# Mutating an antibody Fv against a FeoA-like protein

Target, a ferrous iron transporter FeoA-like domain-containing protein from Erysipelotrichaceae: MPLIFVKPLENCVITKIRGQDKDLKHLRSLGLIERTPVRVLQSCRRNMIIEIRSSRLALDSRLAKRIEVELTD

Starting Fv: VH: EVQLVQSGAEVKKPGSSVKVSCKASGYTFTDDYIHWVRQAPGQGLEWIGEIDTSNGDTNYNQKFKDRATLTVDKSTSTAYMELSSLRSEDTAVYYCARVDDDDYYNFGLDIWGQGTLVTVSS VL: DIQMTQSPSSVSASVGDRVTITCKASQGIRNALAWYQQKPGKSPKLLIYAGGNLASGVPSRFSDSGSGTDFTLTISSLQPEDFATYFCQQYYRSEYTFGGGTKVEIK

The site combined a hydrophobic patch at the target's N-terminus (Met1, Pro2, Ile4 and Phe5) with many basic residues, including Arg18, Arg45, Lys65 and Arg66. Aromatic side chains from CDR-H3 and the light chain covered the patch, while heavy Glu50, Asp101 and Asp103 formed salt bridges with target Arg18, Lys65 and Arg45, respectively.

Numbering is sequential along each chain, and antibody residues are marked heavy or light. All structures and binding outcomes here were computed, not measured.

## Round 1: light A32I

Light A32I was predicted to strengthen binding. Alanine at this CDR-L1 position reached only target Phe5, whereas isoleucine touched Met1 too, and heavy Tyr105 gained contact with target Arg45. The larger aliphatic group probably covered the hydrophobic patch better. This design became the reference, the running best on which further mutations were made and judged.

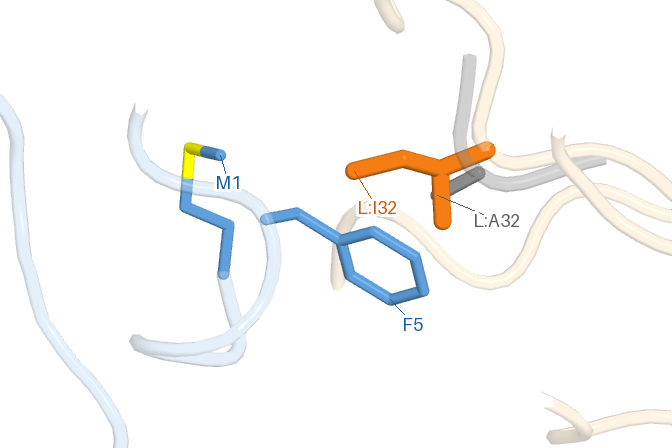
Light A32I beside target Met1 and Phe5, with the old side chain gray, the new one orange and target residues blue. These views use one predicted model apiece and draw its polar contacts as dashes; the text goes by what most predictions agree on, which may be fewer bonds.

## Round 2: heavy Y105W + light R30F

Heavy Y105W + light R30F gave a large predicted loss and was discarded. In the reference, heavy Tyr105 lay against target Ile4, Phe5 and Arg45 and hydrogen-bonded to the Cys44 backbone. Light Arg30 touched target Met1, bonded to the Phe5 backbone and paired with Glu10. The variant could not be placed reliably, so blaming lost polar bonds is only an inference.

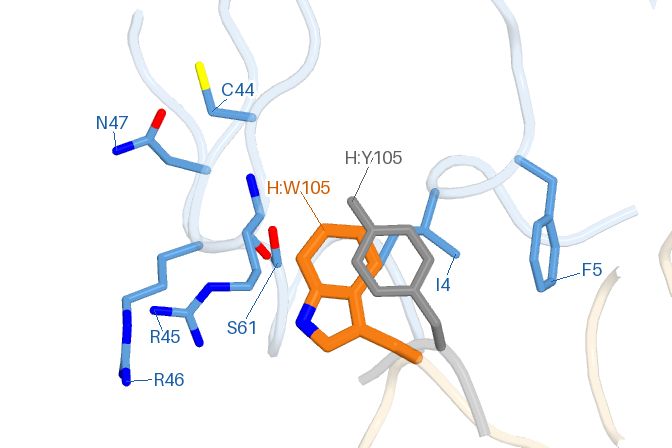
Heavy Y105W laid onto the reference pose, near target Ile4, Phe5, Cys44 and Arg45.

## Round 3: heavy Y105F + light I32Y

Computed binding went down with heavy Y105F + light I32Y, and the reference stood. Lacking a hydroxyl, heavy Phe105 lost the bond to target Cys44, while the bulky light Tyr32 found hydrogen bonds to target Lys7 and Glu10. The pose shifted, separating heavy Tyr104 from target Ser61 and Arg62. New contacts did not add up to a better fit.

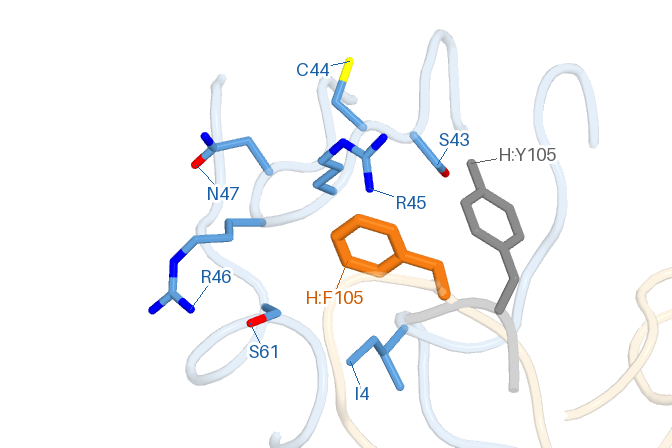
Heavy Y105F near target Ile4, Cys44 and Arg45, with the old binder laid onto the new pose.

## Round 4: heavy E50Q + heavy N59E

Heavy E50Q + N59E was predicted to be harmless but was not kept. In CDR-H2, heavy Glu50 had formed a salt bridge with target Arg18, which both new residues merely grazed. Either that bridge contributed little or the relocated negative charge compensated.

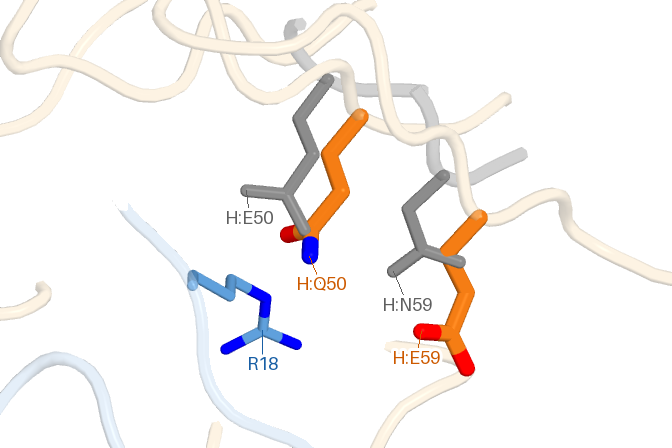
Heavy E50Q and N59E around target Arg18.

## Round 5: heavy Y104E + light I32A

Heavy Y104E + light I32A was predicted to weaken binding and was dropped. Heavy Glu104 met target Ser61 and Arg62 as tyrosine had, while light Ala32 kept target Phe5 but lost Met1. Undoing round 1 plausibly explains the loss, though the glutamate may have contributed.

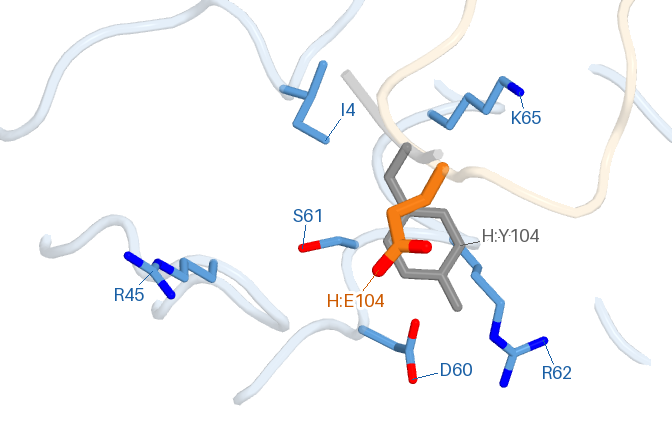
Heavy Y104E with target Ser61, Arg62 and their neighbors.

## Round 6: heavy Y33R + heavy N55I

Heavy Y33R + N55I left computed binding about level, so the reference stayed. Heavy Tyr33 had rested against target Arg18 and hydrogen-bonded to Arg66; arginine instead brought a like charge near Arg18. Heavy position 55 traded a bond to the target Gly19 backbone for contact with Gln20. These contacts do not explain why the apparent sacrifices cost so little.

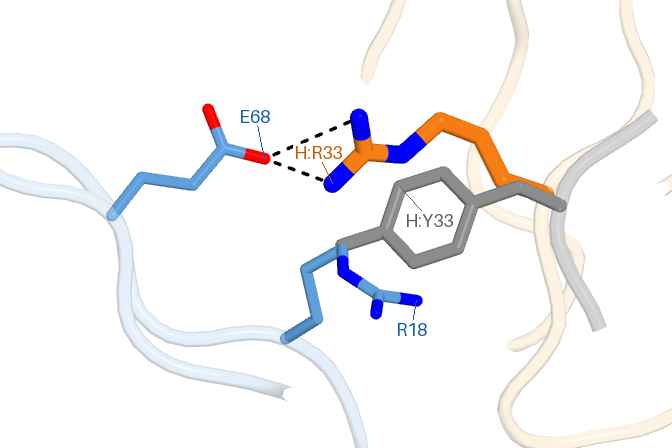
Heavy Y33R near target Arg18 and Glu68, with the old binder laid onto the new pose.

## Round 7: heavy D102E + heavy Y104P

Heavy D102E + Y104P brought a predicted gain and became the reference. Heavy Pro104 kept tyrosine's contacts with target Ser61 and Arg62 and added Ile4. Heavy Glu102 brushed target Arg62, where aspartate had no lasting partner, and the heavy Asp31 backbone gained a bond to target Arg66. Proline may have stiffened CDR-H3 in a useful shape, but neither mutation was tested alone.

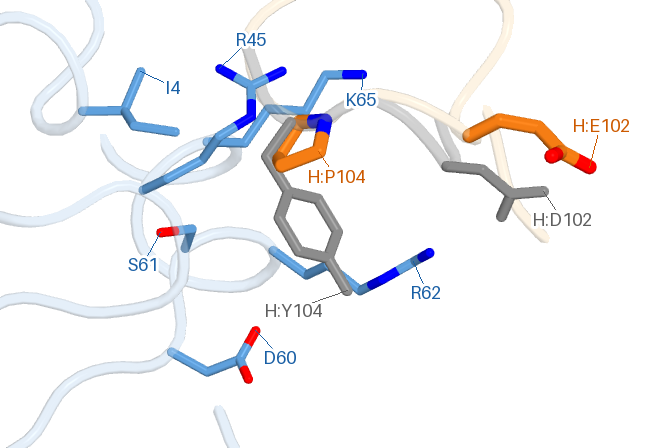
Heavy D102E and Y104P facing target Ile4, Ser61 and Arg62.

## Round 8: heavy P104G + heavy Y105F

Heavy P104G + Y105F was predicted to be harmful and was set aside. Glycine only skimmed target Ser61 and Lys65, giving up proline's packing and perhaps loosening the loop. Phenylalanine retained target Ile4 and Arg45 but lost Phe5 and, as in round 3, the Cys44 hydrogen bond.

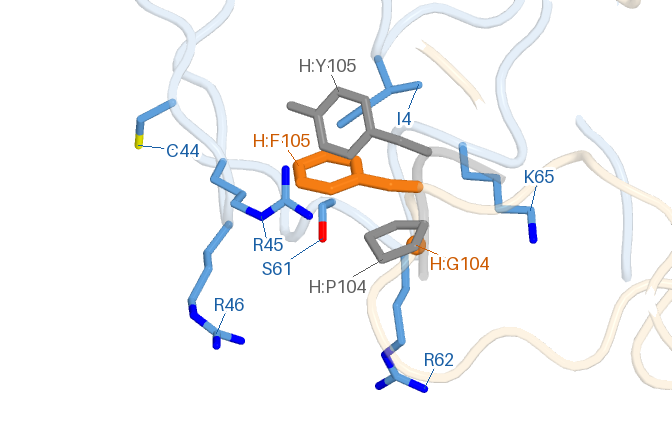
Heavy P104G and Y105F with target Ile4, Cys44, Arg45 and Ser61.

## Round 9: heavy D100P + light Y96R

Predicted binding hardly moved with heavy D100P + light Y96R, which was not adopted. Light Arg96 lost tyrosine's hydrogen bonds to target Arg18 and Glu68. Heavy position 100 went from grazing target Lys65 to bonding it through the backbone, while heavy Asp101 lost its bridge to that lysine. The lost bonds were apparently dispensable or offset.

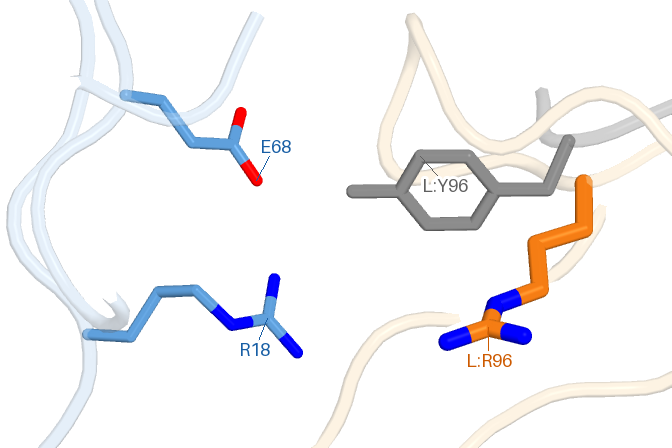
Light Y96R beside target Arg18 and Glu68.

## Round 10: heavy F107W + light A50I

Heavy F107W + light A50I produced a predicted loss, leaving the reference in place. Heavy Phe107 had contacted target Pro2, Ile4, Phe5 and Lys65. Tryptophan lost Ile4, and heavy Asp101 and Asn106 lost their bonds to target Lys65. Light position 50 touched target Phe5 either way. The added bulk may have crowded an already filled patch.

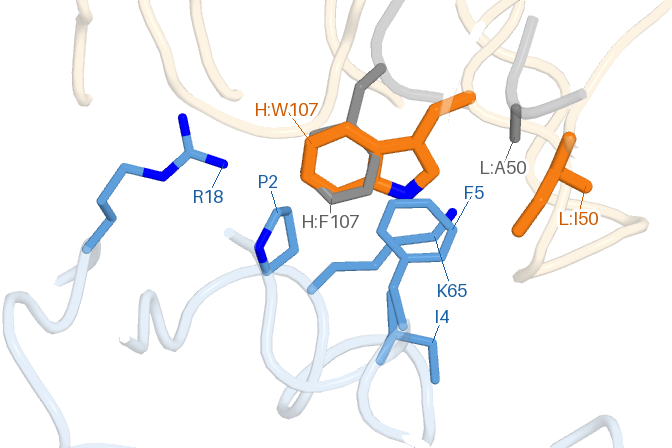
Heavy F107W and light A50I around target Pro2, Ile4, Phe5 and Lys65.

## Round 11: heavy D57E

Heavy D57E was predicted to be neutral and was not retained. This CDR-H2 aspartate had no consistent partner, and the longer glutamate only just reached target Lys16. Opposite charges that meet so loosely probably add little.

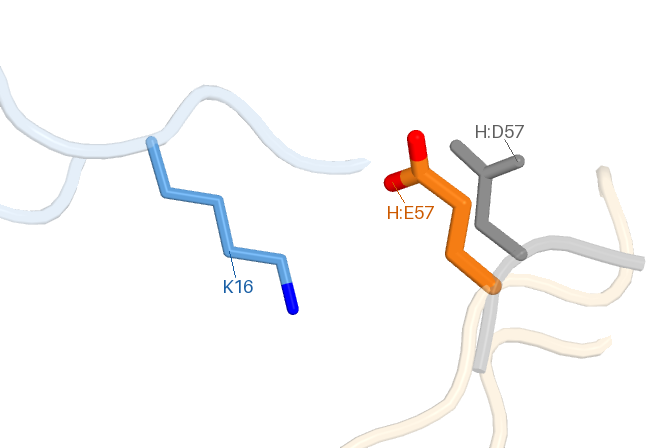
Heavy D57E near target Lys16.

## Round 12: heavy Y105Q + light R30W

Computed binding fell sharply with heavy Y105Q + light R30W, and the reference held. No trustworthy pose emerged. Glutamine lacks the ring that heavy Tyr105 laid against target Ile4 and Phe5, and tryptophan cannot replace light Arg30's salt bridge to target Glu10. As in round 2, the effects of the two positions could not be separated.

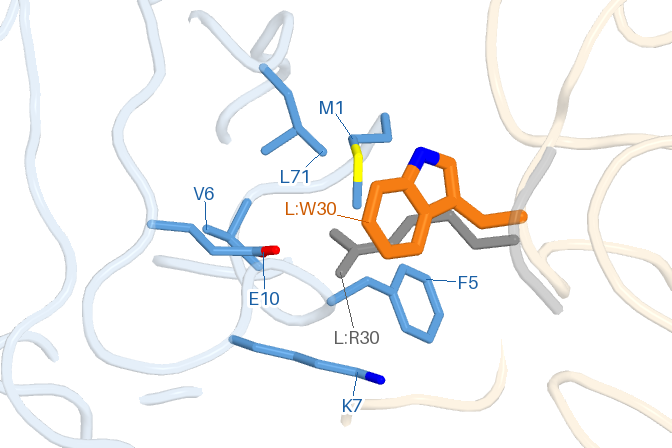
Light R30W with target Met1, Phe5, Lys7 and Glu10.

## Round 13: heavy D52N + light Y91F

Heavy D52N + light Y91F was predicted to be helpful and became the reference. Heavy Asn52 kept aspartate's bond to the target Gly19 backbone, while light Phe91 left target Phe5 and lightly touched Pro2. Elsewhere, heavy Asp32 gained a salt bridge to target Arg66, and heavy Asn59 a hydrogen bond to target Lys16. The benefit may have been indirect, arising from either mutation or both.

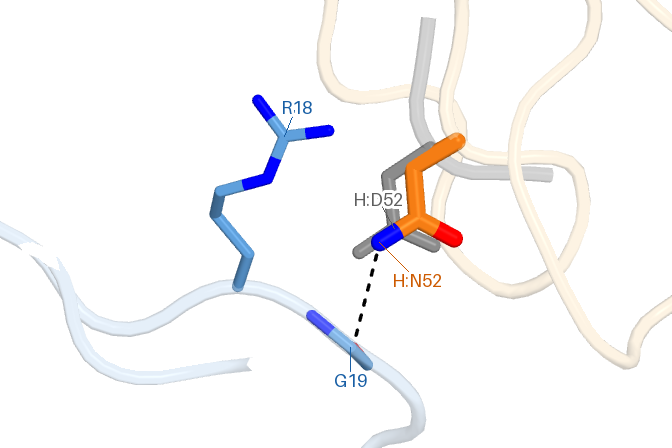
Heavy D52N beside target Arg18 and Gly19.

## Round 14: heavy N52S + heavy P104E

A predicted loss followed heavy N52S + P104E, so neither was kept. The shorter heavy Ser52 no longer bonded to target Gly19. Heavy Glu104 added target Arg62 to proline's Ser61 contact, but the bridge from heavy Asp32 to target Arg66 disappeared. The missing polar bonds may have outweighed the added packing.

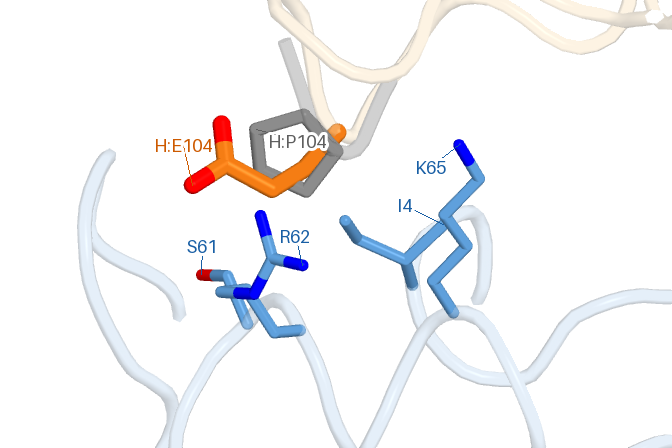
Heavy P104E near target Ile4, Ser61, Arg62 and Lys65.

## Round 15: heavy D32T

Heavy D32T was predicted to weaken binding and was discarded. Neutral threonine lost the CDR-H1 salt bridge to target Arg66 and found no substitute, and heavy Asn52 let go of target Gly19. As a single mutation, this gave more direct evidence that the acid mattered.

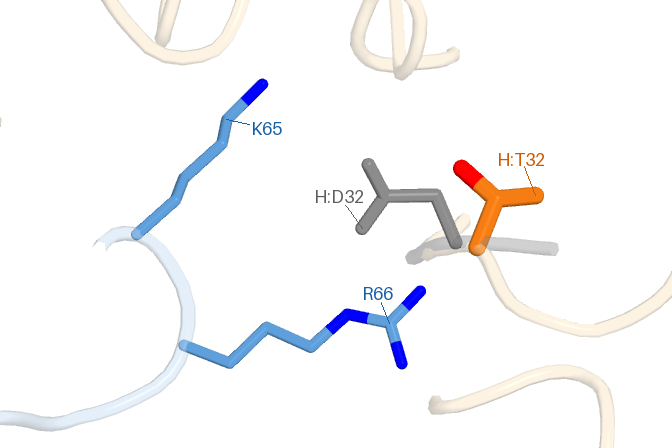
Heavy D32T facing target Lys65 and Arg66.

## Round 16: heavy P104Y + light N53W

Heavy P104Y + light N53W made little difference to computed binding, and the reference remained. Heavy Tyr104 touched target Arg62 as well as Ser61, and light Trp53 leaned on target Arg45, which asparagine had only brushed. Proline thus appeared replaceable, at least alongside this tryptophan.

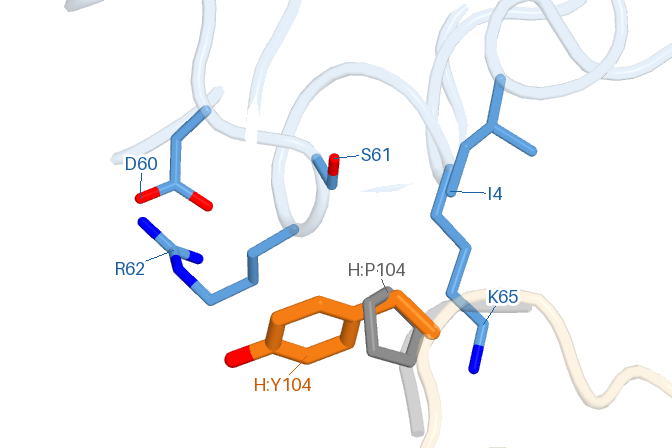
Heavy P104Y with target Ser61, Arg62 and their neighbors.

## Round 17: heavy D103L + light Y92G

Heavy D103L + light Y92G was predicted to be very harmful and was dropped. Heavy Leu103 exchanged the salt bridge with target Arg45 for a backbone bond to Lys65. Light Gly92 kept its backbone bond with target Met1 but lost the ring's packing there. Bonds to target Arg66, Lys16 and Cys44 also vanished, suggesting that the disruption spread across the interface.

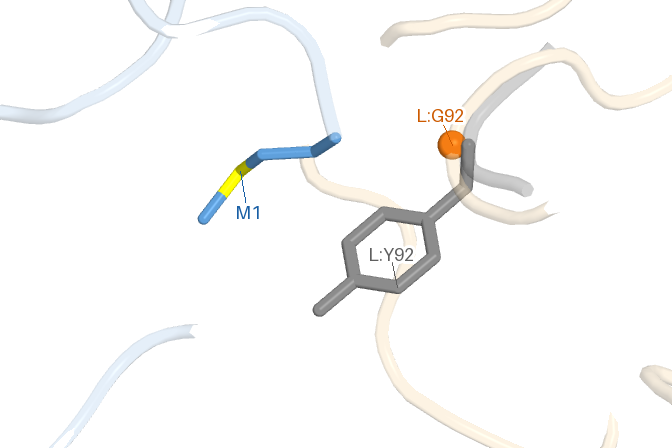
Light Y92G beside target Met1.

## Round 18: heavy D32E

Heavy D32E was predicted to be harmless, without displacing the reference. Glutamate preserved aspartate's salt bridge to target Arg66. Read alongside the threonine of round 15, this suggests that charge mattered more here than side-chain length.

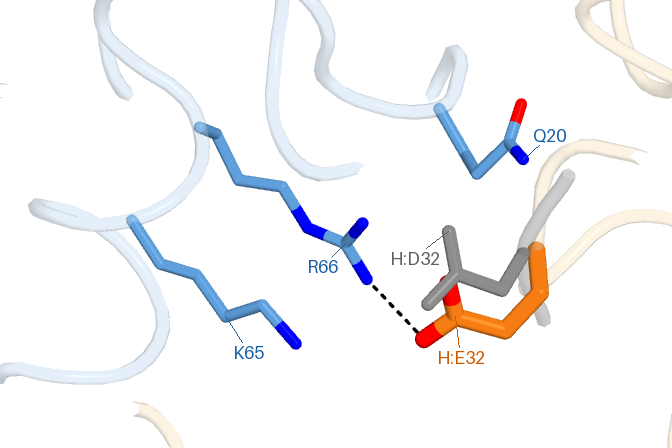
Heavy D32E near target Gln20, Lys65 and Arg66.

## The resulting design

The best design came from round 13 and carried heavy D52N + D102E + Y104P and light A32I + Y91F. It showed a large predicted gain over the start, with a confidently modelled interface.

Its sequence: VH: EVQLVQSGAEVKKPGSSVKVSCKASGYTFTDDYIHWVRQAPGQGLEWIGEINTSNGDTNYNQKFKDRATLTVDKSTSTAYMELSSLRSEDTAVYYCARVDDEDPYNFGLDIWGQGTLVTVSS VL: DIQMTQSPSSVSASVGDRVTITCKASQGIRNILAWYQQKPGKSPKLLIYAGGNLASGVPSRFSDSGSGTDFTLTISSLQPEDFATYFCQQFYRSEYTFGGGTKVEIK

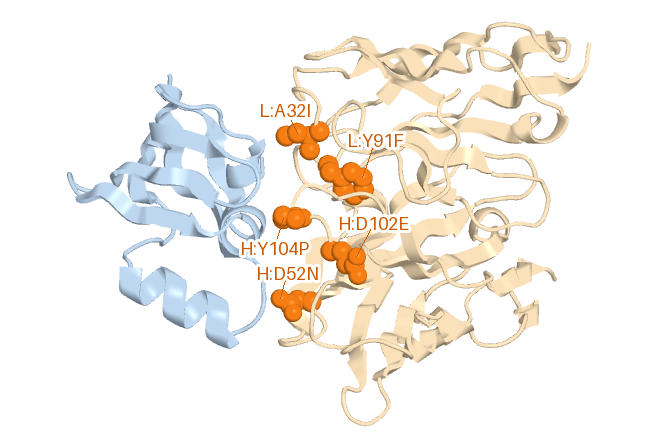
The whole final complex, with the target pale blue, the binder pale orange and side chains that differ from the start as orange spheres.

## What this target wants from a binder

The predictions favored close hydrophobic cover of target Met1, Pro2, Ile4 and Phe5, supplied by light Ile32 and Tyr92 and heavy Tyr105 and Phe107. Of these, only the isoleucine was tested alone. Heavy position 105 appeared to need tyrosine, with its ring for packing and its hydroxyl for the target Cys44 backbone.

Beyond that patch, they favored complementary charges, most clearly aspartate or glutamate at heavy 32 for target Arg66. Paired mutations also supported keeping heavy Asp103 for target Arg45, light Arg30 for target Glu10, and heavy Asn52 for the target Gly19 backbone. At heavy 104, designs with proline or tyrosine fared better than those with glycine or glutamate, always with a second mutation present.

The predictions argued against removing the charge at heavy 32, enlarging heavy 107 and light 50 together, and especially replacing heavy Tyr105 along with light Arg30, or heavy Asp103 along with light Tyr92.